# A helical minibinder against a DUF4430 domain

The starting design was a 93-residue, three-helix minibinder modelled against a DUF4430 domain-containing protein from Bdellovibrionota. Everything said here about binding, poses and outcomes alike, derives from computed structures rather than measurements.

Target: MKILTLLAAFFFTLNASATLSLVSHDGVHAFNLPLKQSDLGKSVGQLTIEMLELYQVDYQGSELGLNSVLNSPLGLDALVIISDQEMKSFGWCYSYNGVIPELYPNEVEIKSTTDSILWFWGYAHYLNGEWISQCSRD

Starting design: MPEFDPEEMSAEELRKAGKKYIIEVMRENLEEMFGEDGFLSDEDKDRLVDKALDKYVEILKKKLGEEREQEIMKKAVEDVLTAWEVVMYMYRR

Predicted complex (target, then binder):
Amino acid sequence: MKILTLLAAFFFTLNASATLSLVSHDGVHAFNLPLKQSDLGKSVGQLTIEMLELYQVDYQGSELGLNSVLNSPLGLDALVIISDQEMKSFGWCYSYNGVIPELYPNEVEIKSTTDSILWFWGYAHYLNGEWISQCSRD
Amino acid sequence: MPEFDPEEMSAEELRKAGKKYIIEVMRENLEEMFGEDGFLSDEDKDRLVDKALDKYVEILKKKLGEEREQEIMKKAVEDVLTAWEVVMYMYRR
């Protein structure tokens, strides 16, 4: 009885969508790191670098943000010029519990083992002299 | 830019001078943000600026007519600088 109760509580906790996840820019690879109690108080940036190092993923970046993961395009190589008035610049964005913060990842703290962080290949959208968005997805 | 007078330069001269300036801006921005000359080699900067200039020249020729070579190149250089700003926006967030 007591052992089964502990196992059920443990499995229920493990089934929560409490992960740091990254999907590669081409969609071919995905990395998931379950959050644990010792991760509370780390920043999103800190934990992200720990995951990439743990899984030996090629990357360029720091706790301030990711420039490239698995040779994703850099700089102007990540730019899509649509016209002389419209462009999309692709790069690494993250969401924290479904919301894209306007903060560097080292400024966002992990507060619960039920938190969900997702890194995705997004884009800044420039149109007719206006900055439409910083981190859009199609 | 004391070496650069756009009104008296051919499109070819404007491209060479403009490209040099764009690369200098890229180097300064990357160094300021990352504390070093950044993640782009000189060869990559050269290739990427040429690629962007070619694309904007192609677009602008269709819009303005091929005969306006000097005006097209001036605008292409300006457009690449704006594009670089959009790229840097992704990194600064």
């Amino acid at each position: 009885m007591k052992i089964l109760t502990l196992l059920a509580a443990f499995f229920f906790t493990l089934n929560a969508s409490a992960t740091l996840s990254l999907v590669s820019h081409d969609g071919v690879h995905a990395f998931n790191l379950p959050l644990k109690q010792s991760d509370l108080g780390k920043s999103v940036g800190q934990l992200t670098i720990e995951m990439l190092e743990l899984y030996q993923v090629d990357y360029q970046g720091s706790e301030l943000g990711l420039n490239s993961v698995l040779n994703s395009p850099l700089g102007l190589d990540a730019l899509v010029i649509i016209s002389d008035q419209e462009m999309k610049s692709f790069g690494w964005c993250y969401s924290y519990n479904g919301v894209i913060p306007e903060l560097y990842p080292n400024e966002v703290e992990i507060k619960s083992t039920t938190d969900s962080i997702l890194w995705f290949w997004g884009y800044a959208h420039y149109l007719n002299g206006e900055w439409i968005s910083q981190c859009s997805r199609d | 830019m004391p070496e650069f007078d756009p009104e008296e330069m051919s499109a070819e001269e404007l491209r060479k001078a403009g490209k040099k300036y764009i690369i200098e801006v890229m180097r300064e921005n990357l160094e300021e943000m990352f504390g070093e000359d950044g993640f782009l080699s000189d060869e990559d900067k050269d290739r990427l600026v040429d690629k962007a200039l070619d694309k904007y020249v192609e677009i602008l020729k269709k819009k303005l007519g091929e005969e306006r070579e000097q005006e097209i190149m001036k605008k292409a250089v300006e457009d690449v600088l704006t594009a670089w700003e959009v790229v840097m926006y992704m990194y600064r967030r």

The binder's second helix ran past target Leu76, Ile81 and Ser83, with salt bridges from Arg47 and Lys51 to target Asp77 and from Lys63 to target Asp84. Its third helix covered target Met87, Ala124, Tyr126 and Trp131, ending near target Gln134. Each design was made from, and compared with, the current lead.

## The binder's loop and C-terminal end

F39R/Y91Q/R93H ranked lower than the starting design. Binder Phe39 had rested against target Gln60, Asn67 and Leu74, whereas arginine found no stable partner. Gln91 lost the tyrosine's hydrogen bond to the backbone of target Gly75, and His93 bonded to target Pro101 and Gln134 instead of Trp92. The three effects could not be separated.

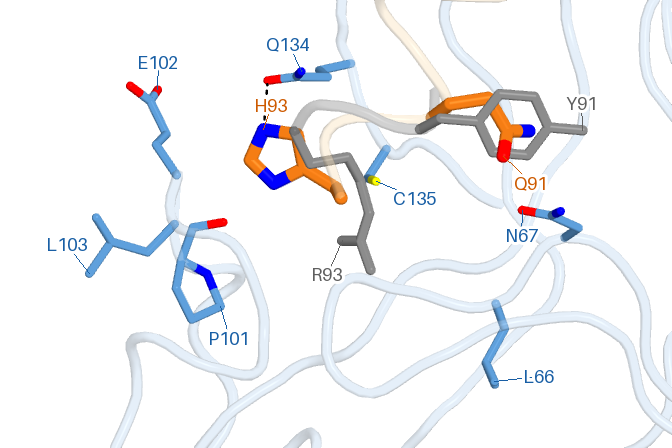
R93H and Y91Q near target Asn67, Pro101 and Gln134, with the old binder laid onto the new pose, old side chains in gray, new ones in orange and target residues in blue. In every panel, a dashed line is a polar contact in that particular model; only those that persist from model to model count as bonds in the text.

With F39L alone, computed binding went down sharply. Leucine kept target Leu74 but lost Gln60 and Asn67, suggesting that this shallow patch needed the reach of an aromatic ring.

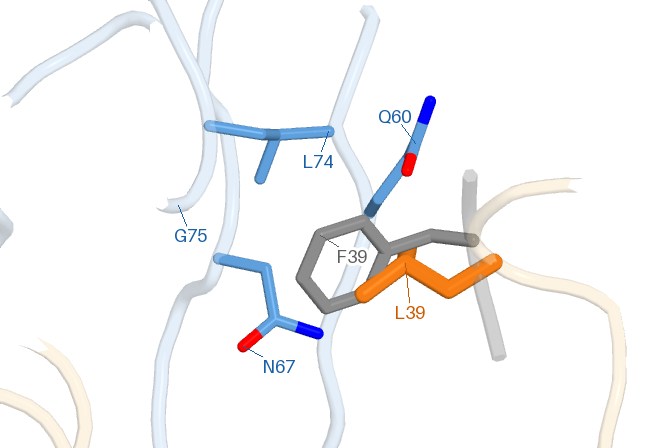
F39L beside target Gln60, Asn67 and Leu74.

L60A/V87F/R92S was strongly disfavored by the calculation. Binder Val87 had fitted against target Gly75, Leu76 and Leu79; phenylalanine, perhaps too bulky, retained only Gly75. Ala60 gave up a marginal contact with target Asp84, and the backbone hydrogen bond at position 92 moved from target Tyr104 to Gln134.

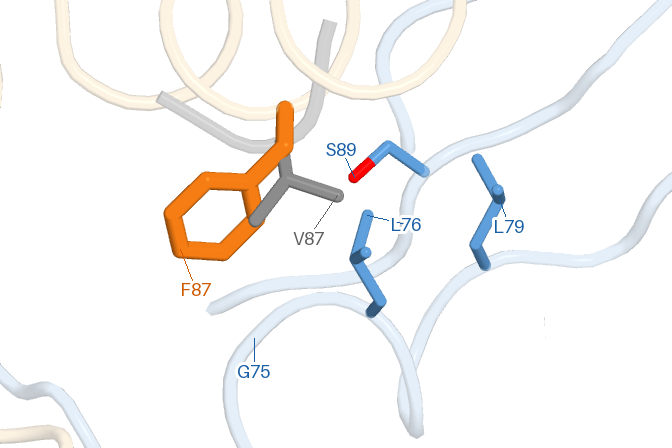
V87F with target Gly75, Leu76 and Leu79.

## Around target Asp84 and Gln134

Y56L/K63I/K74L was predicted to be severely damaging, and no reliable pose emerged. Binder Tyr56 had lain against target Ile81 and Asp84, and Lys63 had paired with that aspartate, while Lys74 had no lasting contact. Removing both ring and charge plausibly left the carboxylate poorly accommodated.

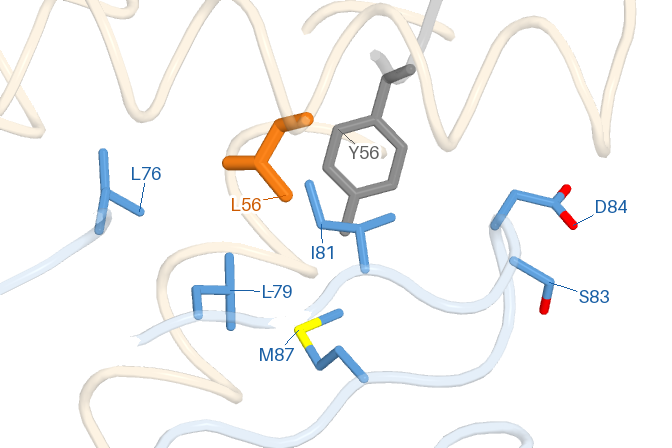
Y56L near target Ile81 and Asp84, with the variant laid onto the earlier design's pose.

D79N/M90Q/R92E was predicted to be advantageous and became the current lead. Binder Asp79 had grazed target Asp84; asparagine hydrogen-bonded to its backbone and may have relieved charge repulsion. Gln90 kept the methionine's contacts with target Phe90, Gly91 and Ala124, lost Tyr123, and bonded to the Trp92 backbone. Glu92 made its backbone hydrogen bond with target Gln134 instead of Tyr104. This design alone could not apportion the credit.

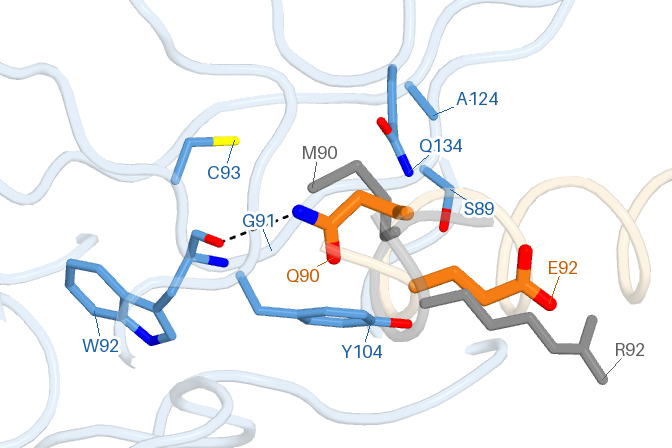
M90Q and R92E among target Trp92, Tyr104, Ala124 and Gln134.

R93H, now by itself, ranked far lower. In the current lead, binder Arg93 bonded to target Gln134 and the Pro101 backbone, and touched Cys135. Histidine kept Gln134 and met Glu102 but lost the other two, while binder Gln90 and Glu92 lost their hydrogen bonds. Arginine's length and multiple donors may have held this end in place.

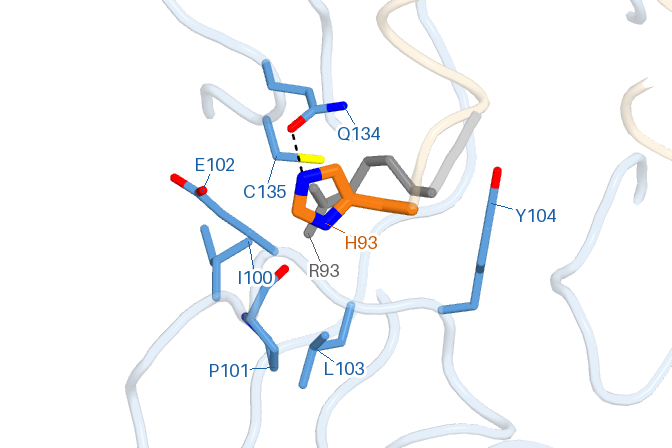
R93H with target Pro101, Glu102, Gln134 and Cys135.

I59Q was predicted to be highly deleterious. Binder Ile59 had leaned on target Ser83, whereas glutamine only skimmed the stretch from Ile81 to Asp84, and the hydrogen bond from binder Asn79 disappeared. A branched hydrophobic side chain apparently braced this edge better than a flexible polar one.

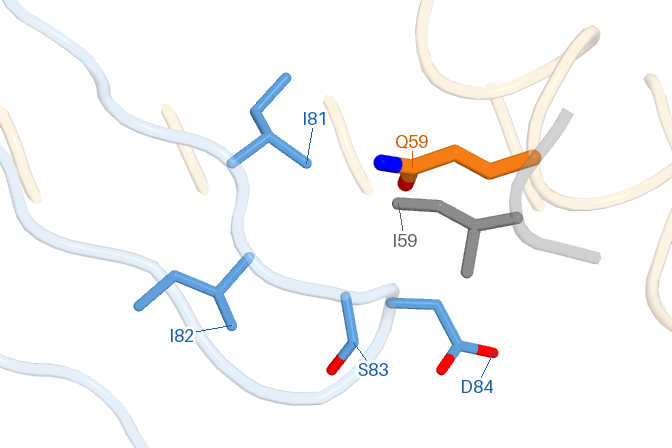
I59Q alongside target Ile81, Ile82, Ser83 and Asp84.

## The surface around target Leu76 and Leu79

Computed binding fell steeply with R47H/V49S/E85V, which gave no dependable pose. Binder Arg47 had formed a salt bridge with target Asp77, which the shorter, mostly uncharged histidine would struggle to replace. Val49 and Glu85 had only brushed target Leu76 and Trp131, respectively, although changing them might have disturbed the binder's fold.

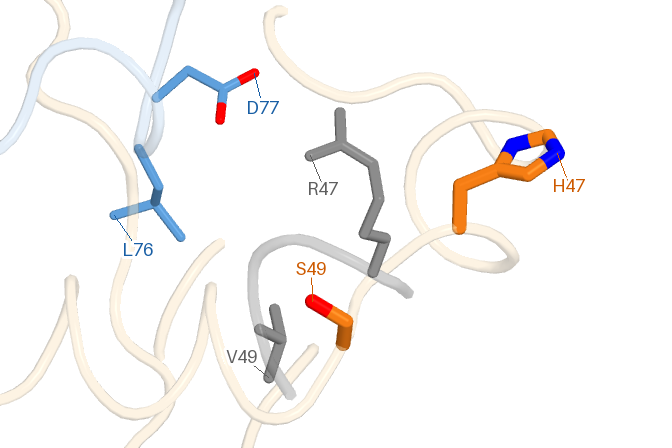
R47H and V49S near target Leu76 and Asp77, with the variant laid onto the earlier design's pose.

G38N/A83K/E92M also ranked far lower and could not be placed with confidence. Binder Ala83 had sat against target Leu79, where lysine would bring bulk and charge to a hydrophobic surface. Gly38 had made no persistent contact and Glu92 had bonded through its backbone, but neither change could be excluded as a cause.

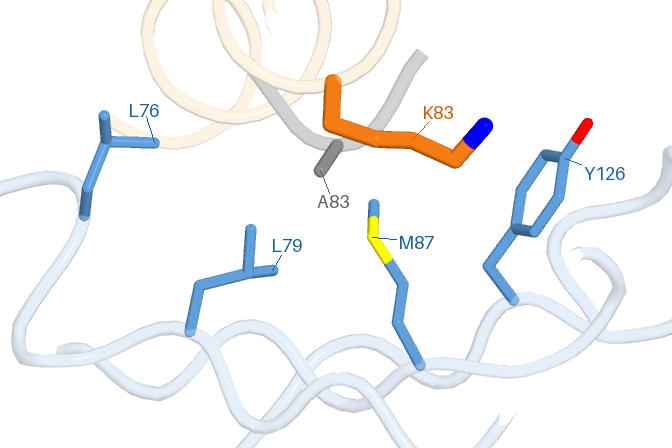
A83K among target Leu76, Leu79, Met87 and Tyr126.

A52V was predicted to be neutral and was not retained. Binder Ala52 had scarcely reached target Ile81, while valine met Leu76 and Leu79. There seemed to be room for the extra methyl groups, but no computed reward.

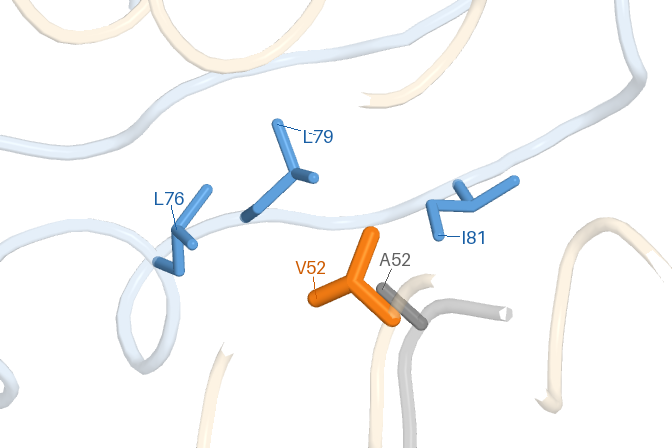
A52V facing target Leu76, Leu79 and Ile81.

W84V was predicted to be tolerated, without displacing the current lead. Valine lost the tryptophan's contact with target Leu76, and both salt bridges to target Asp77 lapsed. New contacts from binder Ile59 and Gln90 may have compensated, but the contacts did not clearly explain the result.

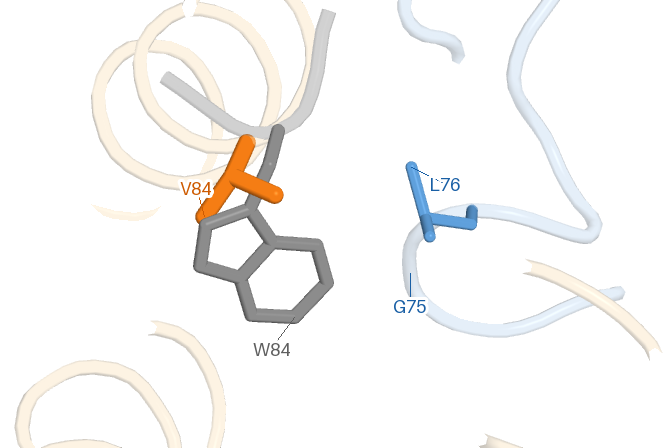
W84V next to target Gly75 and Leu76.

## The end of the third helix

The calculation disfavored R93Y. Tyrosine lay against target Glu102, Leu103 and Gln134 but made neither of the arginine's hydrogen bonds, and binder Gln90 lost its bond to target Trp92. As with histidine, a ring seemed a poor substitute for a long, cationic donor.

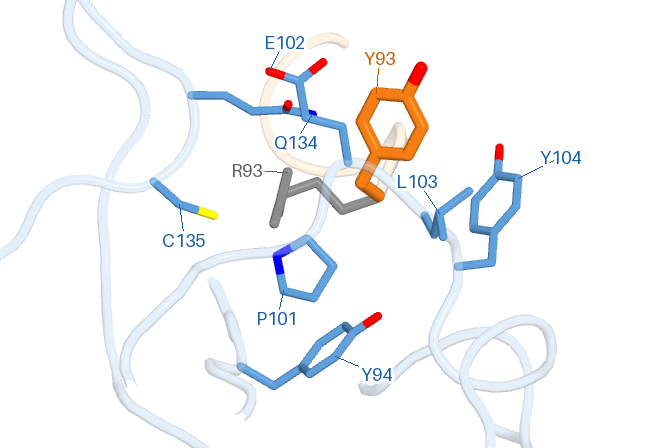
R93Y with target Pro101, Glu102, Leu103 and Gln134.

The reversion Q90M ranked about level with the current lead, so glutamine stayed. Methionine regained target Tyr123 and gave up the bond to target Trp92. Either side chain appeared to fill the site, implying that the earlier gain owed more to D79N, R92E or both.

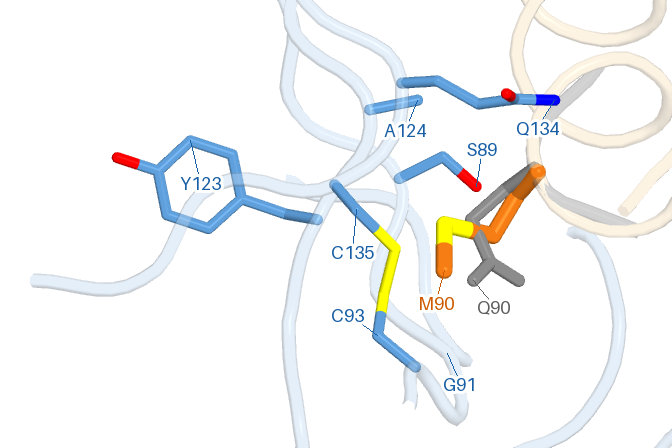
Q90M among target Gly91, Tyr123 and Ala124.

## The target segment from Leu74 to Ile81

With L48Q, computed binding went up, and the change was carried forward. Binder Leu48 had simply rested on target Leu76 and Asp77. Glutamine preserved those contacts, added Gly75, and hydrogen-bonded to Asp77 and the backbones of Leu74 and Leu76. Satisfying these polar groups probably outweighed the lost salt bridge from binder Lys51 and hydrogen bond from Gln90.

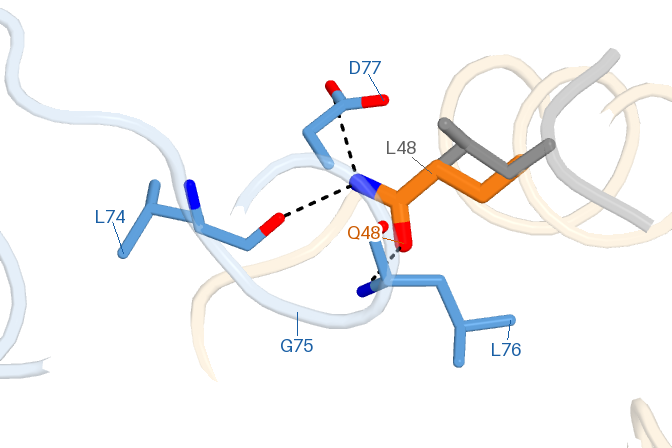
L48Q against target Leu74, Gly75, Leu76 and Asp77.

A52S/L60M/A83F was predicted to be very damaging. Binder Phe83 reached target Ile81 and Met87 as well as Leu79, but Met60 lost target Asp84, the Asn79 hydrogen bond vanished, and Ser52 remained peripheral. The larger ring may have wedged the surfaces apart, although it was not tested alone.

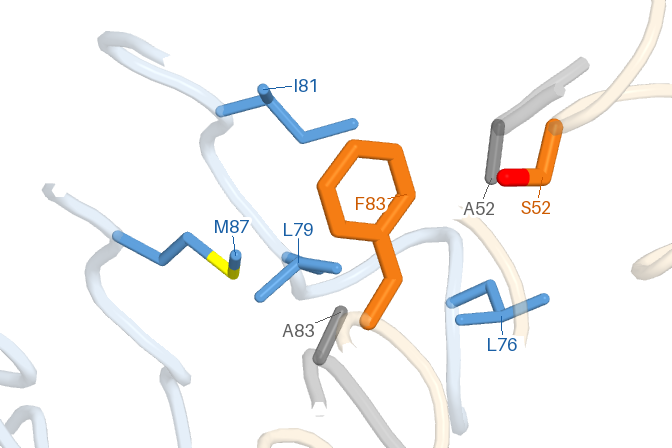
A83F and A52S near target Leu76, Leu79, Ile81 and Met87.

W84F left computed binding essentially unchanged and was not adopted. Phenylalanine only grazed target Leu76, which binder Val87 now contacted. Together with W84V, this suggested that the large indole was dispensable.

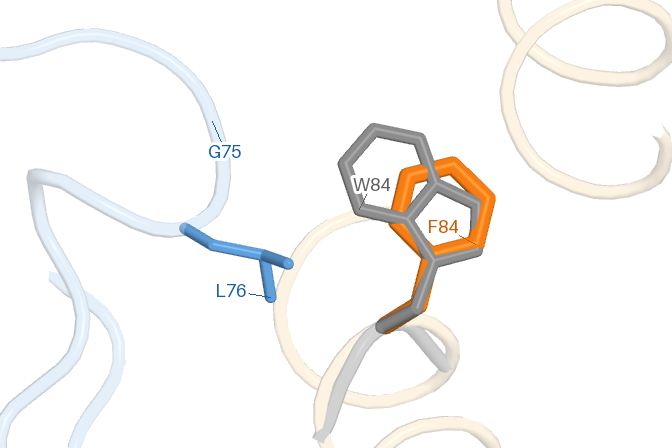
W84F beside target Gly75 and Leu76.

## What the target asks of a binder

The best design carried L48Q/D79N/M90Q/R92E, ranked far higher than the start, and had a confidently predicted interface.

Final design: MPEFDPEEMSAEELRKAGKKYIIEVMRENLEEMFGEDGFLSDEDKDRQVDKALDKYVEILKKKLGEEREQEIMKKAVENVLTAWEVVMYQYER

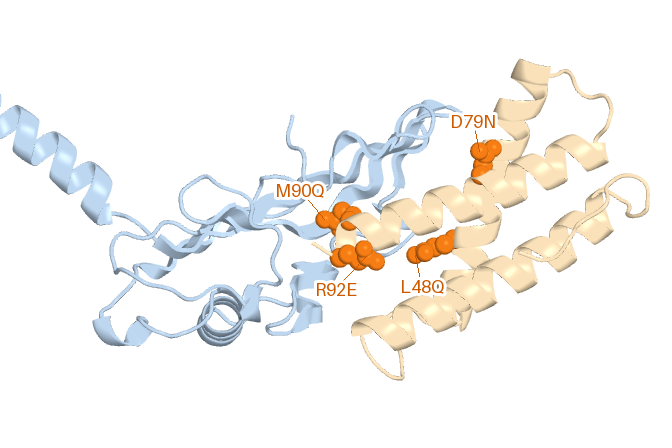
The whole final complex, with the target in pale blue, the binder in pale orange and side chains that differ from the start as orange spheres.

The predictions favored a hydrophobic center bordered by well-placed polar groups. In the center, binder Ala83, Val86 and Val87 covered target Leu79, Met87, Tyr126, Trp131 and Gly75, while position 90 accepted glutamine or methionine against target Ala124. Positions 52 and 84 tolerated the hydrophobic alternatives tried.

At the borders, single changes supported glutamine at binder position 48 for the target's Leu74 to Asp77 segment, phenylalanine at 39, and isoleucine at 59. They also supported arginine at 93, although it was not among the final model's interface contacts. Combined changes gave weaker support for Arg47 opposite target Asp77, for Tyr56, Lys63 and an uncharged Asn79 around target Asp84, and for Tyr91 and Glu92 near the binder's end.

The calculations argued against leucine at 39, glutamine at 59 and rings at 93 and, less certainly, against bulky residues at 83 or 87 and removal of the charges at 47 and 63.